Side-chain recognition between a minibinder and a pyridoxamine 5'-phosphate oxidase putative domain

An arginine projects from a strand of the target, its charged tip carried on a long hydrocarbon stem, in a site that mixes acidic and hydrophobic side chains. The target is a pyridoxamine 5'-phosphate oxidase putative domain-containing protein, and its partner here is a 75-residue minibinder. All structures are predicted, and every verdict on binding is computed from them rather than measured.

Target sequence: MDNTAAISYLSDRECFDRLAEQELGRLVTSVGGVLDIFPVNYTLDDDTIVFRTAEGSKLTELSINDEVLFEVDDYTATDAWSVVVRGRAHRLESSDEVRAADDLPLKPWIPTLKYNYVRITPDSVSGRDFRRGDEPDRYGIQQY

Starting binder sequence: MRELTEEEYREVDRLADRLLERYGPKGVRIKSDDPDAVAPFGARGVIRALILAKVMLTPGPFQEKLAEFEREFAS

Co-folded model of the target and the binder:
């Protein structure tokens, strides 16, 4: 019955449900028109995205421009979904914020001695869910 | 703020596929304090996320941003 739903848009709640099922996303920053992309291990804290990161270029870039894109997808042979978040990122600095973040179920992907917490507050979330089908070009490969 | 149209998402996907096919995974760069590299199967997702950020986070018409990305990726 989903012939008409080869591509369907997810509600905001469905987007957050999909984000809650994953642990790895892609963070994209923009400074002076230069884009950088970072893999981050994240968790949801209500409707915000929290991740742990070491000191480095990621934190420096966010202090210059806090507007970010965050993206998570998952693909199988027949199905795929993608959730895109536009939002603003800030480092958690107060001891109360850090202590609350310590209780989140975050798994560091790469061991480090020190972490900082960053929270992305979404400005918008959009999601697409689609079947990849037997014809891989149905999703734009054969657009002439 | 404006969401991309369905056709604009398809154009993003087509460009990502074309760039991956033409340049392979070695054309994909990530910056990371983390040493994990994007595996070849992840390279399309990285390219796609970068295209999305180009068209969503930088000012200008969608078609011009898409063309700018392709030129910058190739250089």
């Amino acid at each position: 019955m989903d012939n008409t739903a080869a591509i369907s848009y997810l509600s905001d709640r469905e987007c957050f449900d999909r984000l809650a099922e994953q642990e790895l996303g892609r963070l994209v920053t923009s400074v002076g028109g230069v884009l950088d992309i970072f893999p981050v291990n994240y968790t949801l804290d209500d409707d915000t995205i929290v991740f742990r990161t070491a000191e480095g270029s990621k934190l420096t870039e966010l202090s210059i421009n806090d507007e970010v894109l965050f993206e998570v997808d998952d693909y199988t042979a027949t199905d795929a979904w993608s959730v895109v978040v536009r939002g603003r990122a800030h480092r958690l600095e107060s001891s109360d914020e850090v202590r609350a973040a310590d209780d989140l179920p975050l798994k560091p992907w790469i061991p480090t001695l020190k972490y900082n917490y960053v929270r992305i507050t979404p400005d918008s979330v959009s999601g697409r869910d689609f079947r990849r089908g037997d014809e891989p070009d149905r999703y734009g490969i054969q657009q002439y | 703020m404006r969401e991309l149209t369905e056709e604009e998402y398809r154009e993003v996907d087509r460009l990502a596929d074309r760039l991956l096919e033409r340049y392979g995974p070695k054309g994909v760069r990530i910056k990371s304090d983390d040493p994990d590299a994007v595996a070849p199967f992840g390279a399309r997702g990285v390219i796609r996320a970068l295209i999305l950020a180009k068209v969503m986070l930088t000012p200008g018409p969608f078609q011009e941003k898409l063309a700018e990305f392709e030129r910058e990726f190739a250089s």

In the starting model, the binder's third helix lies across the target's strands. Binder Leu50, Ala53, Met56 and Leu57 cover a patch that includes target Val28, Leu35, Ile37, Leu69 and Val84. The first helix reaches target Ile7 and Arg128, while Lys31, in a binder loop, pairs its backbone with that of target Ile37. Each trial edits the running best, initially this design, and edits always refer to binder positions.

Trial 1 makes p.Lys54Gln in the third helix, where the lysine only grazes target Leu35. The mutant is classified, by prediction, as strongly affinity-reducing. No reliable bound arrangement emerges, and the starting design is retained. So faint a contact does not explain the loss, although the lysine's charge may matter against a target rich in acidic residues.

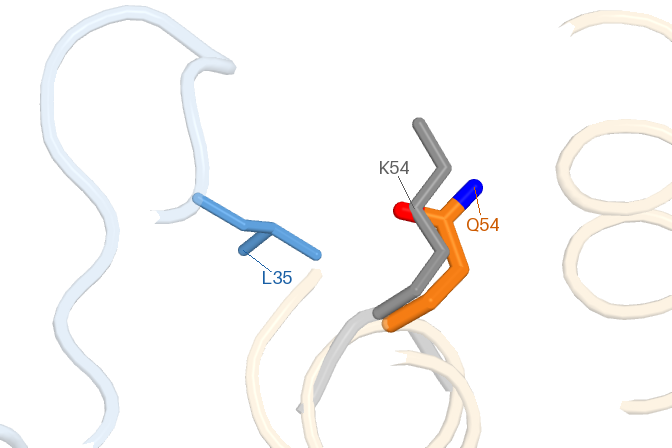
The p.Lys54Gln edit beside target Leu35, with the old side chain gray, the new one orange and target residues blue. Only one of the repeated predictions is pictured each time, with dashes for its possible hydrogen bonds; the text counts only contacts that most of the models share.

Trial 2 makes p.Phe41Met in the second helix, where the phenylalanine has no persistent contact with the target. Introduced into this binder, the edit is a predicted improvement for binding, and it is carried forward. Methionine rests against target Arg26 and Pro39. Its flexible, unbranched chain probably settles between the arginine and the proline more easily than a rigid ring can.

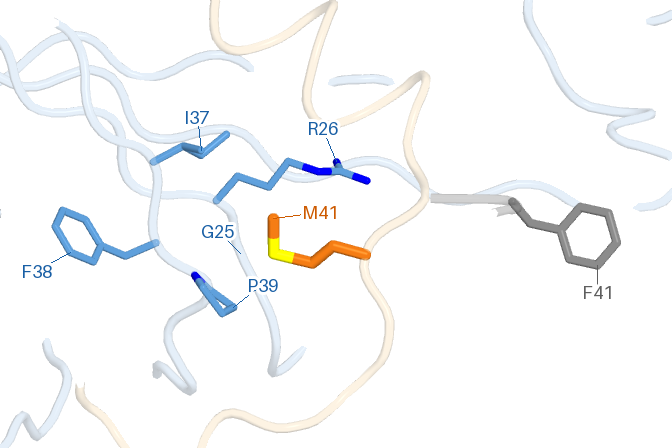
The p.Phe41Met edit near target Arg26, Ile37, Phe38 and Pro39, with the old binder overlaid on the new pose.

Trial 3 shortens a third-helix residue that lies against target Ile37, through p.Val46Ala. For this variant, modelled binding to the target improves, and the edit is kept. Alanine only brushes target Arg26 and Ile37, but binder Asp33 now meets target Gly56, and binder Asp34 touches target Thr53 and hydrogen-bonds to the backbone of target Ala54. Removing bulk may let neighboring parts of the binder seat more closely.

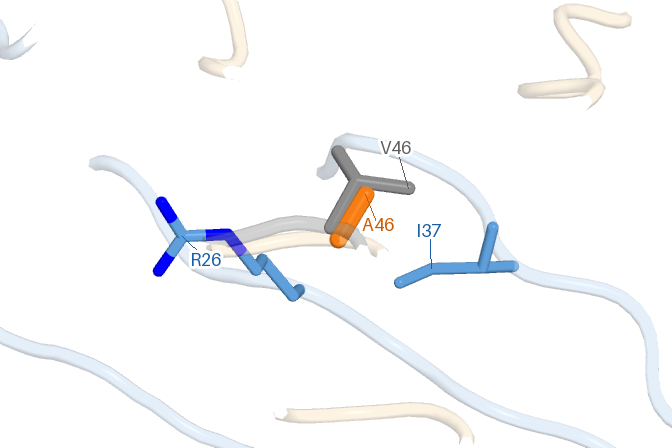
The p.Val46Ala edit beside target Arg26 and Ile37.

Trial 4 makes p.Asp13His/p.Pro40Arg. The aspartate, in the first helix, forms a salt bridge with target Arg128, while the proline, in the second, has no lasting partner. Carrying both edits, the design is predicted to bind more strongly than the running best, which it replaces. The binder shifts, and its Arg40 pairs with target Glu23 and lies along target Leu24, despite the nearby positive charge of target Lys107. Binder His13 holds no stable contact, and binder Met41 gains a backbone hydrogen bond to target Arg26. The new salt bridge is a plausible source of the gain, but this trial does not separate the edits.

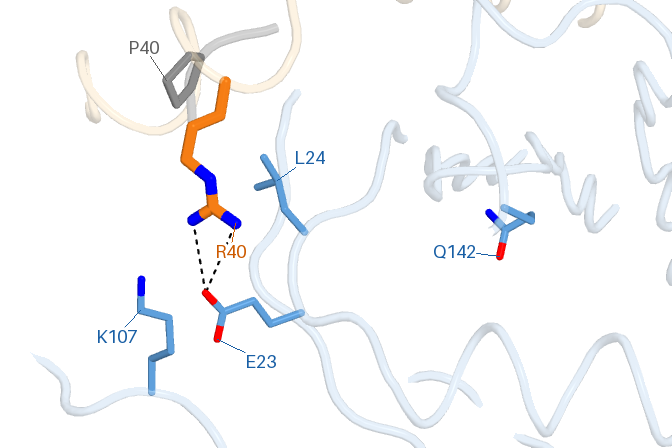
The p.Pro40Arg edit among target Glu23, Leu24, Lys107 and Gln142.

Trial 5 makes p.Arg40Phe, replacing the arginine that engages target Glu23 and Leu24. The computed classification is strongly affinity-reducing, so arginine stays. Phenylalanine still leans on target Leu24 but cannot pair with the glutamate. Hydrophobic contact alone appears insufficient here, even with the like charge near target Lys107 removed.

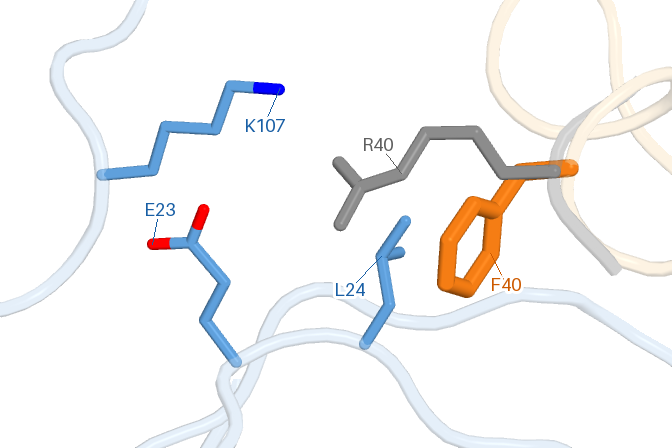
The p.Arg40Phe edit with target Glu23, Leu24 and Lys107.

Trial 6 makes p.Arg40Pro/p.Leu50Thr, changing the same arginine together with a third-helix leucine that covers target Leu35 and Ile37. In this binder, the pair is a large setback for predicted binding. The pose moves, with the proline meeting target Gln143 and the threonine meeting target Val28 and Ile37. The salt bridge to target Glu23 disappears, as does the backbone hydrogen bond between binder Met41 and target Arg26. Lost charge pairing and thinner hydrophobic cover could both contribute.

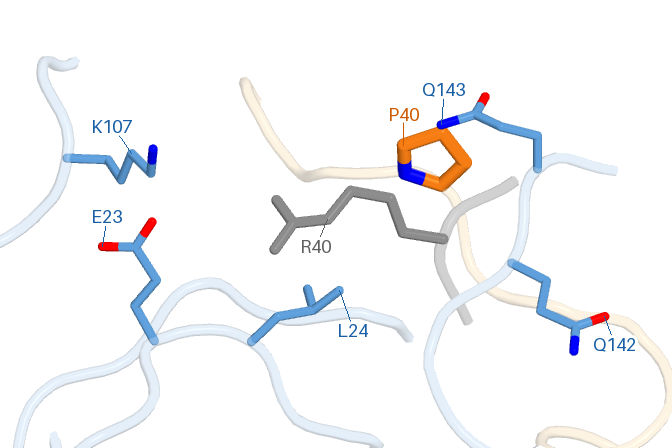
The p.Arg40Pro edit near target Glu23, Leu24, Lys107 and Gln143.

Trial 7 makes p.Arg10Leu in the first helix, where the arginine hydrogen-bonds to target Thr4 and rests on it and on target Ile7. Binding is expected to persist essentially unchanged, and the edit is not adopted. Leucine keeps only a glancing contact with target Ile7. The lost hydrogen bond, made to a loop near the target's amino terminus, is probably worth little in competition with water.

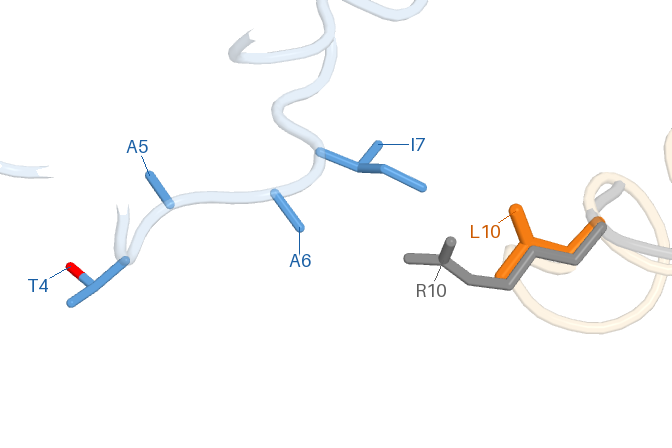
The p.Arg10Leu edit alongside target Thr4, Ala5, Ala6 and Ile7.

Trial 8 enlarges two third-helix residues with p.Ala49Arg/p.Ala53Leu. Binder Ala49 sits against target Arg26, and binder Ala53 against target Val28 and Leu35. With these edits, the design is predicted to be a far weaker binder than the running best. It can no longer be placed on the target with confidence. Either larger side chain might hold the helix away from the strands, and the new arginine might also repel target Arg26.

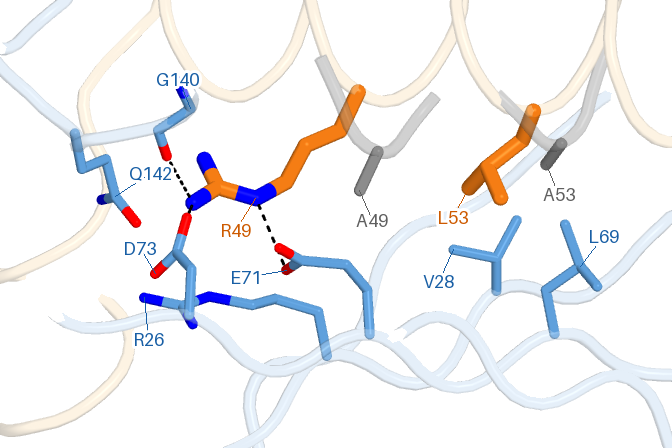
The p.Ala49Arg/p.Ala53Leu edits with target Arg26, Val28, Leu69, Glu71 and Asp73.

Trial 9 makes p.Met41Trp. In the running best, the methionine touches target Arg26, Ile37, Phe38 and Pro39, and has a backbone hydrogen bond to that arginine. This mutant's predicted class is strongly affinity-reducing. Tryptophan retains packing only with target Arg26 and Pro39, and new contacts from binder Asp33 to target Thr53 and Ala54 do not compensate. The broad indole probably cannot enter the space that methionine occupies.

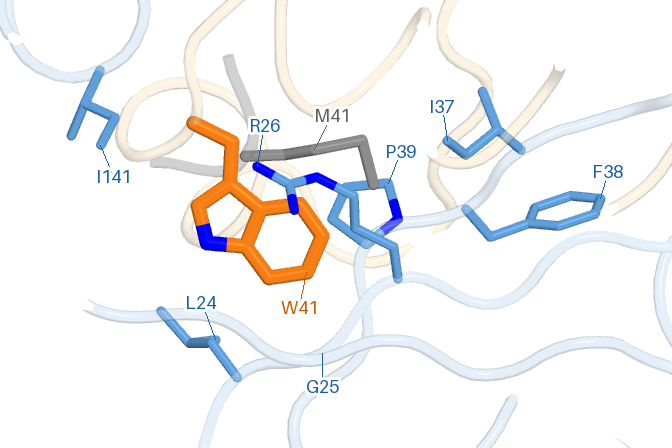
The p.Met41Trp edit among target Arg26, Ile37, Phe38 and Pro39.

Trial 10 makes p.Arg2Tyr in the binder's amino-terminal loop, where the arginine just reaches target Arg86. Introduced here, the edit is a neutral change for computed binding and is left behind. Tyrosine touches the same residue just as lightly. The position seems too peripheral for either the lost charge or the added ring to matter.

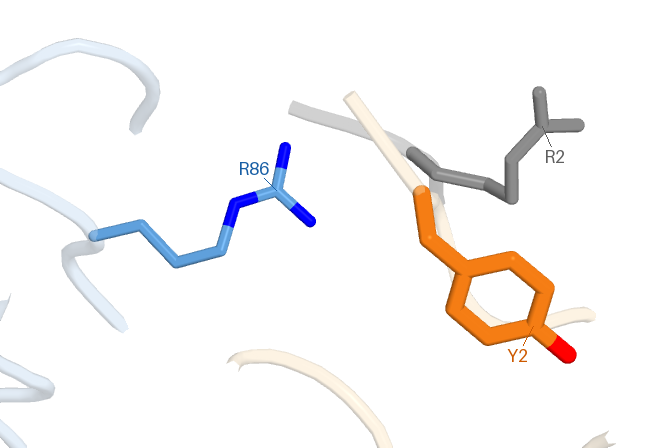
The p.Arg2Tyr edit beside target Arg86.

Trial 11 makes p.Met41Phe, restoring the starting residue where methionine lies among target Arg26, Ile37, Phe38 and Pro39. For this variant, predicted binding deteriorates sharply. Phenylalanine reaches target Arg26, Ile37 and Pro39 but lacks the contact with target Phe38 and the backbone hydrogen bond, and binder Arg40 leaves target Leu24. Together with the tryptophan result, this suggests that shape and flexibility count for more here than hydrophobic area.

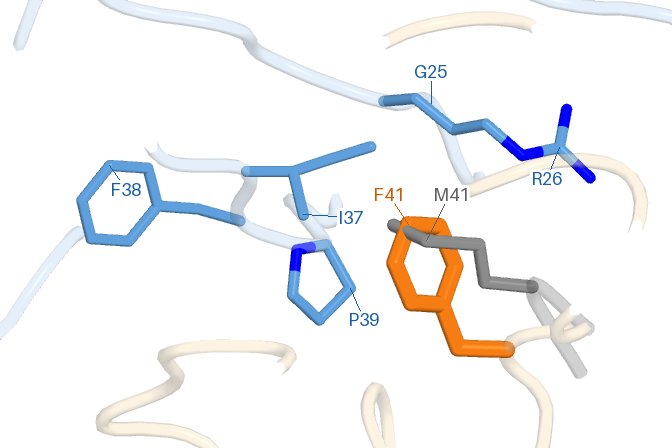
The p.Met41Phe edit with target Gly25, Arg26, Ile37, Phe38 and Pro39.

Trial 12 makes p.Ala37Phe/p.Leu57Asn. The alanine, in the second helix, touches target Pro39, and the leucine, in the third, lies on target Glu67, Val68, Leu69 and Arg86. Carrying the pair, the binder is expected to be weaker than the running best. Phenylalanine spreads over target Leu24, Pro39 and Asn41, while asparagine offers only a hydrogen bond to target Arg86, and binder Met56 loses target Leu69. Lost third-helix packing may outweigh the ring's added contacts, though neither edit is tested alone.

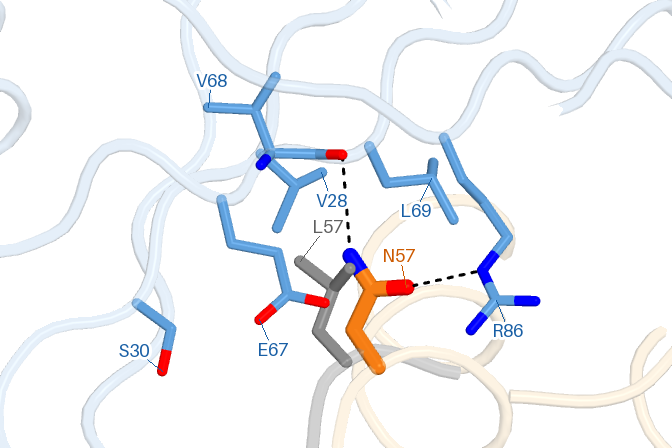
The p.Leu57Asn edit near target Glu67, Val68, Leu69 and Arg86.

Trial 13 makes p.Ala53Leu by itself, at the alanine facing target Val28 and Leu35. The prediction classifies the mutant as strongly affinity-reducing. As in trial 8, no dependable pose is found, so this edit suffices for a large loss without any change at binder Ala49. There is probably room for a methyl group and little more between the helix and these target side chains.

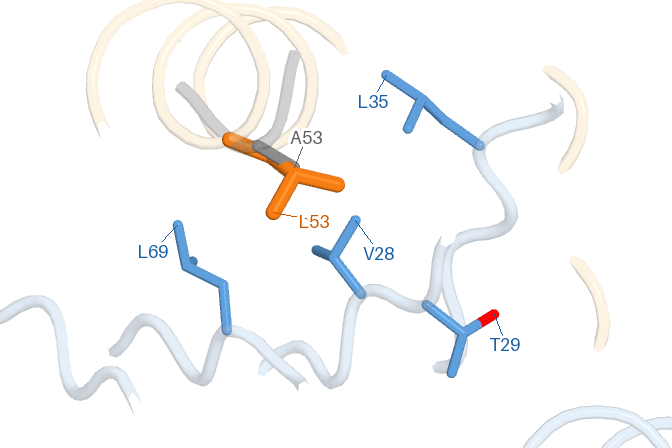
The p.Ala53Leu edit with target Val28, Thr29, Leu35 and Leu69.

Trial 14 makes p.Gly45Asp in the third helix, where the glycine skims target Arg26. In this binder, the edit is a major setback for modelled binding. Aspartate presses against the arginine but also approaches the like charge of target Asp73. Binder Met41 loses its backbone hydrogen bond and its contact with target Phe38, although binder Asp33 gains contacts with target Thr53 and Ala54. Repulsion and crowding are both plausible causes.

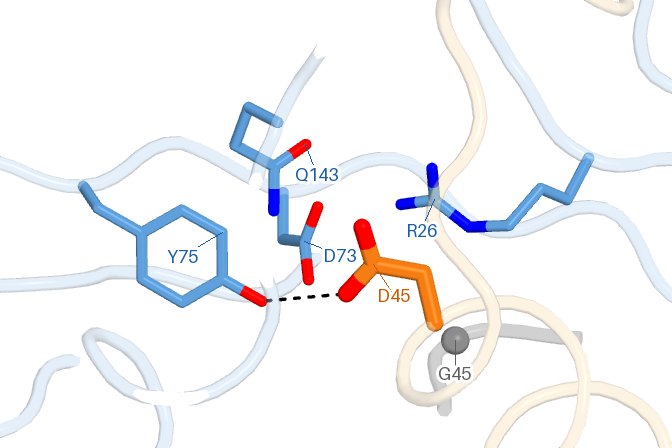
The p.Gly45Asp edit near target Arg26, Asp73, Tyr75 and Gln143.

Trial 15 makes p.Lys31Tyr/p.Met41Phe. Besides its backbone pairing with target Ile37, the lysine forms salt bridges with target Asp36 and Glu61 and rests on target Phe38. The methionine lies against target Arg26 and Ile37 through Pro39. With both edits, the design is predicted to bind far more weakly than the running best. The pose changes, neither ring keeps a consistent contact, and binder Arg40 parts from target Glu23 and Leu24. Since p.Met41Phe is already costly alone, the share owed to the lysine's loss is unknown.

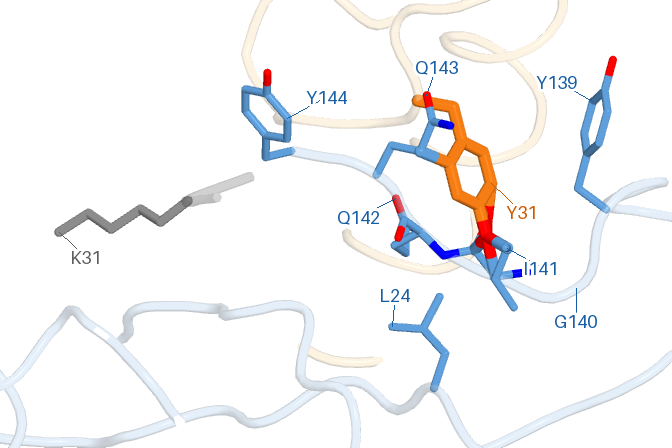
The p.Lys31Tyr edit with target Leu24 and Tyr139 through Tyr144, the old binder overlaid on the new pose.

Trial 16 makes p.Arg48Ala in the third helix, where the arginine forms salt bridges with target Glu71 and Asp73 while lying close to target Arg26. For this variant, computed binding remains about the same, and the running best stands. Alanine makes no sustained contact. Elsewhere, binder Glu3 gains target Tyr9, while binder Lys31 loses target Glu61 and some third-helix packing loosens. The arginine's salt bridges may be largely offset by repulsion from target Arg26 and the cost of shedding water.

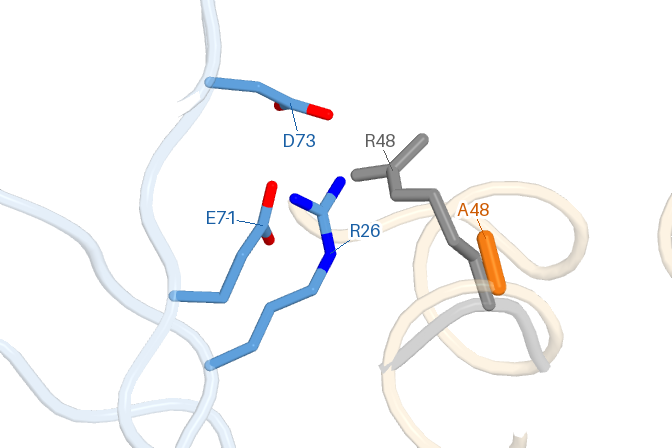
The p.Arg48Ala edit with target Arg26, Glu71 and Asp73.

The best design overall is that of trial 4, which carries p.Asp13His/p.Pro40Arg/p.Phe41Met/p.Val46Ala. It ranks far above the start in predicted binding, and its interface is modelled with confidence.

Final binder sequence: MRELTEEEYREVHRLADRLLERYGPKGVRIKSDDPDAVARMGARGAIRALILAKVMLTPGPFQEKLAEFEREFAS

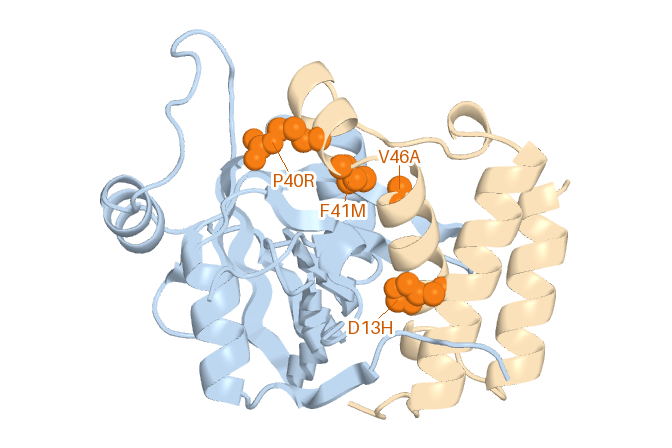
The whole final complex, with the target pale blue, the binder pale orange and side chains that differ from the start as orange spheres.

Against this target, the predictions favor a closely seated third helix supported by specific contacts from the second. Binder position 41 prefers flexible methionine against target Arg26 and Ile37 through Pro39, and binder position 40 prefers arginine, which reaches both target Glu23 and Leu24. Along the third helix, the favored residues are small at Gly45, Ala46 and Ala53, with lysine at 54. Binder Lys31, Ala49, Leu50 and Leu57 also appear worth keeping, though the evidence for them comes from paired edits. The changes to avoid are aromatic rings at binder positions 40 and 41, bulk at 53, and an acid at 45 beside target Asp73. Binder Arg2, Arg10 and Arg48 each tolerate the replacement tried, so a modelled hydrogen bond or salt bridge does not by itself show that a residue carries the interface.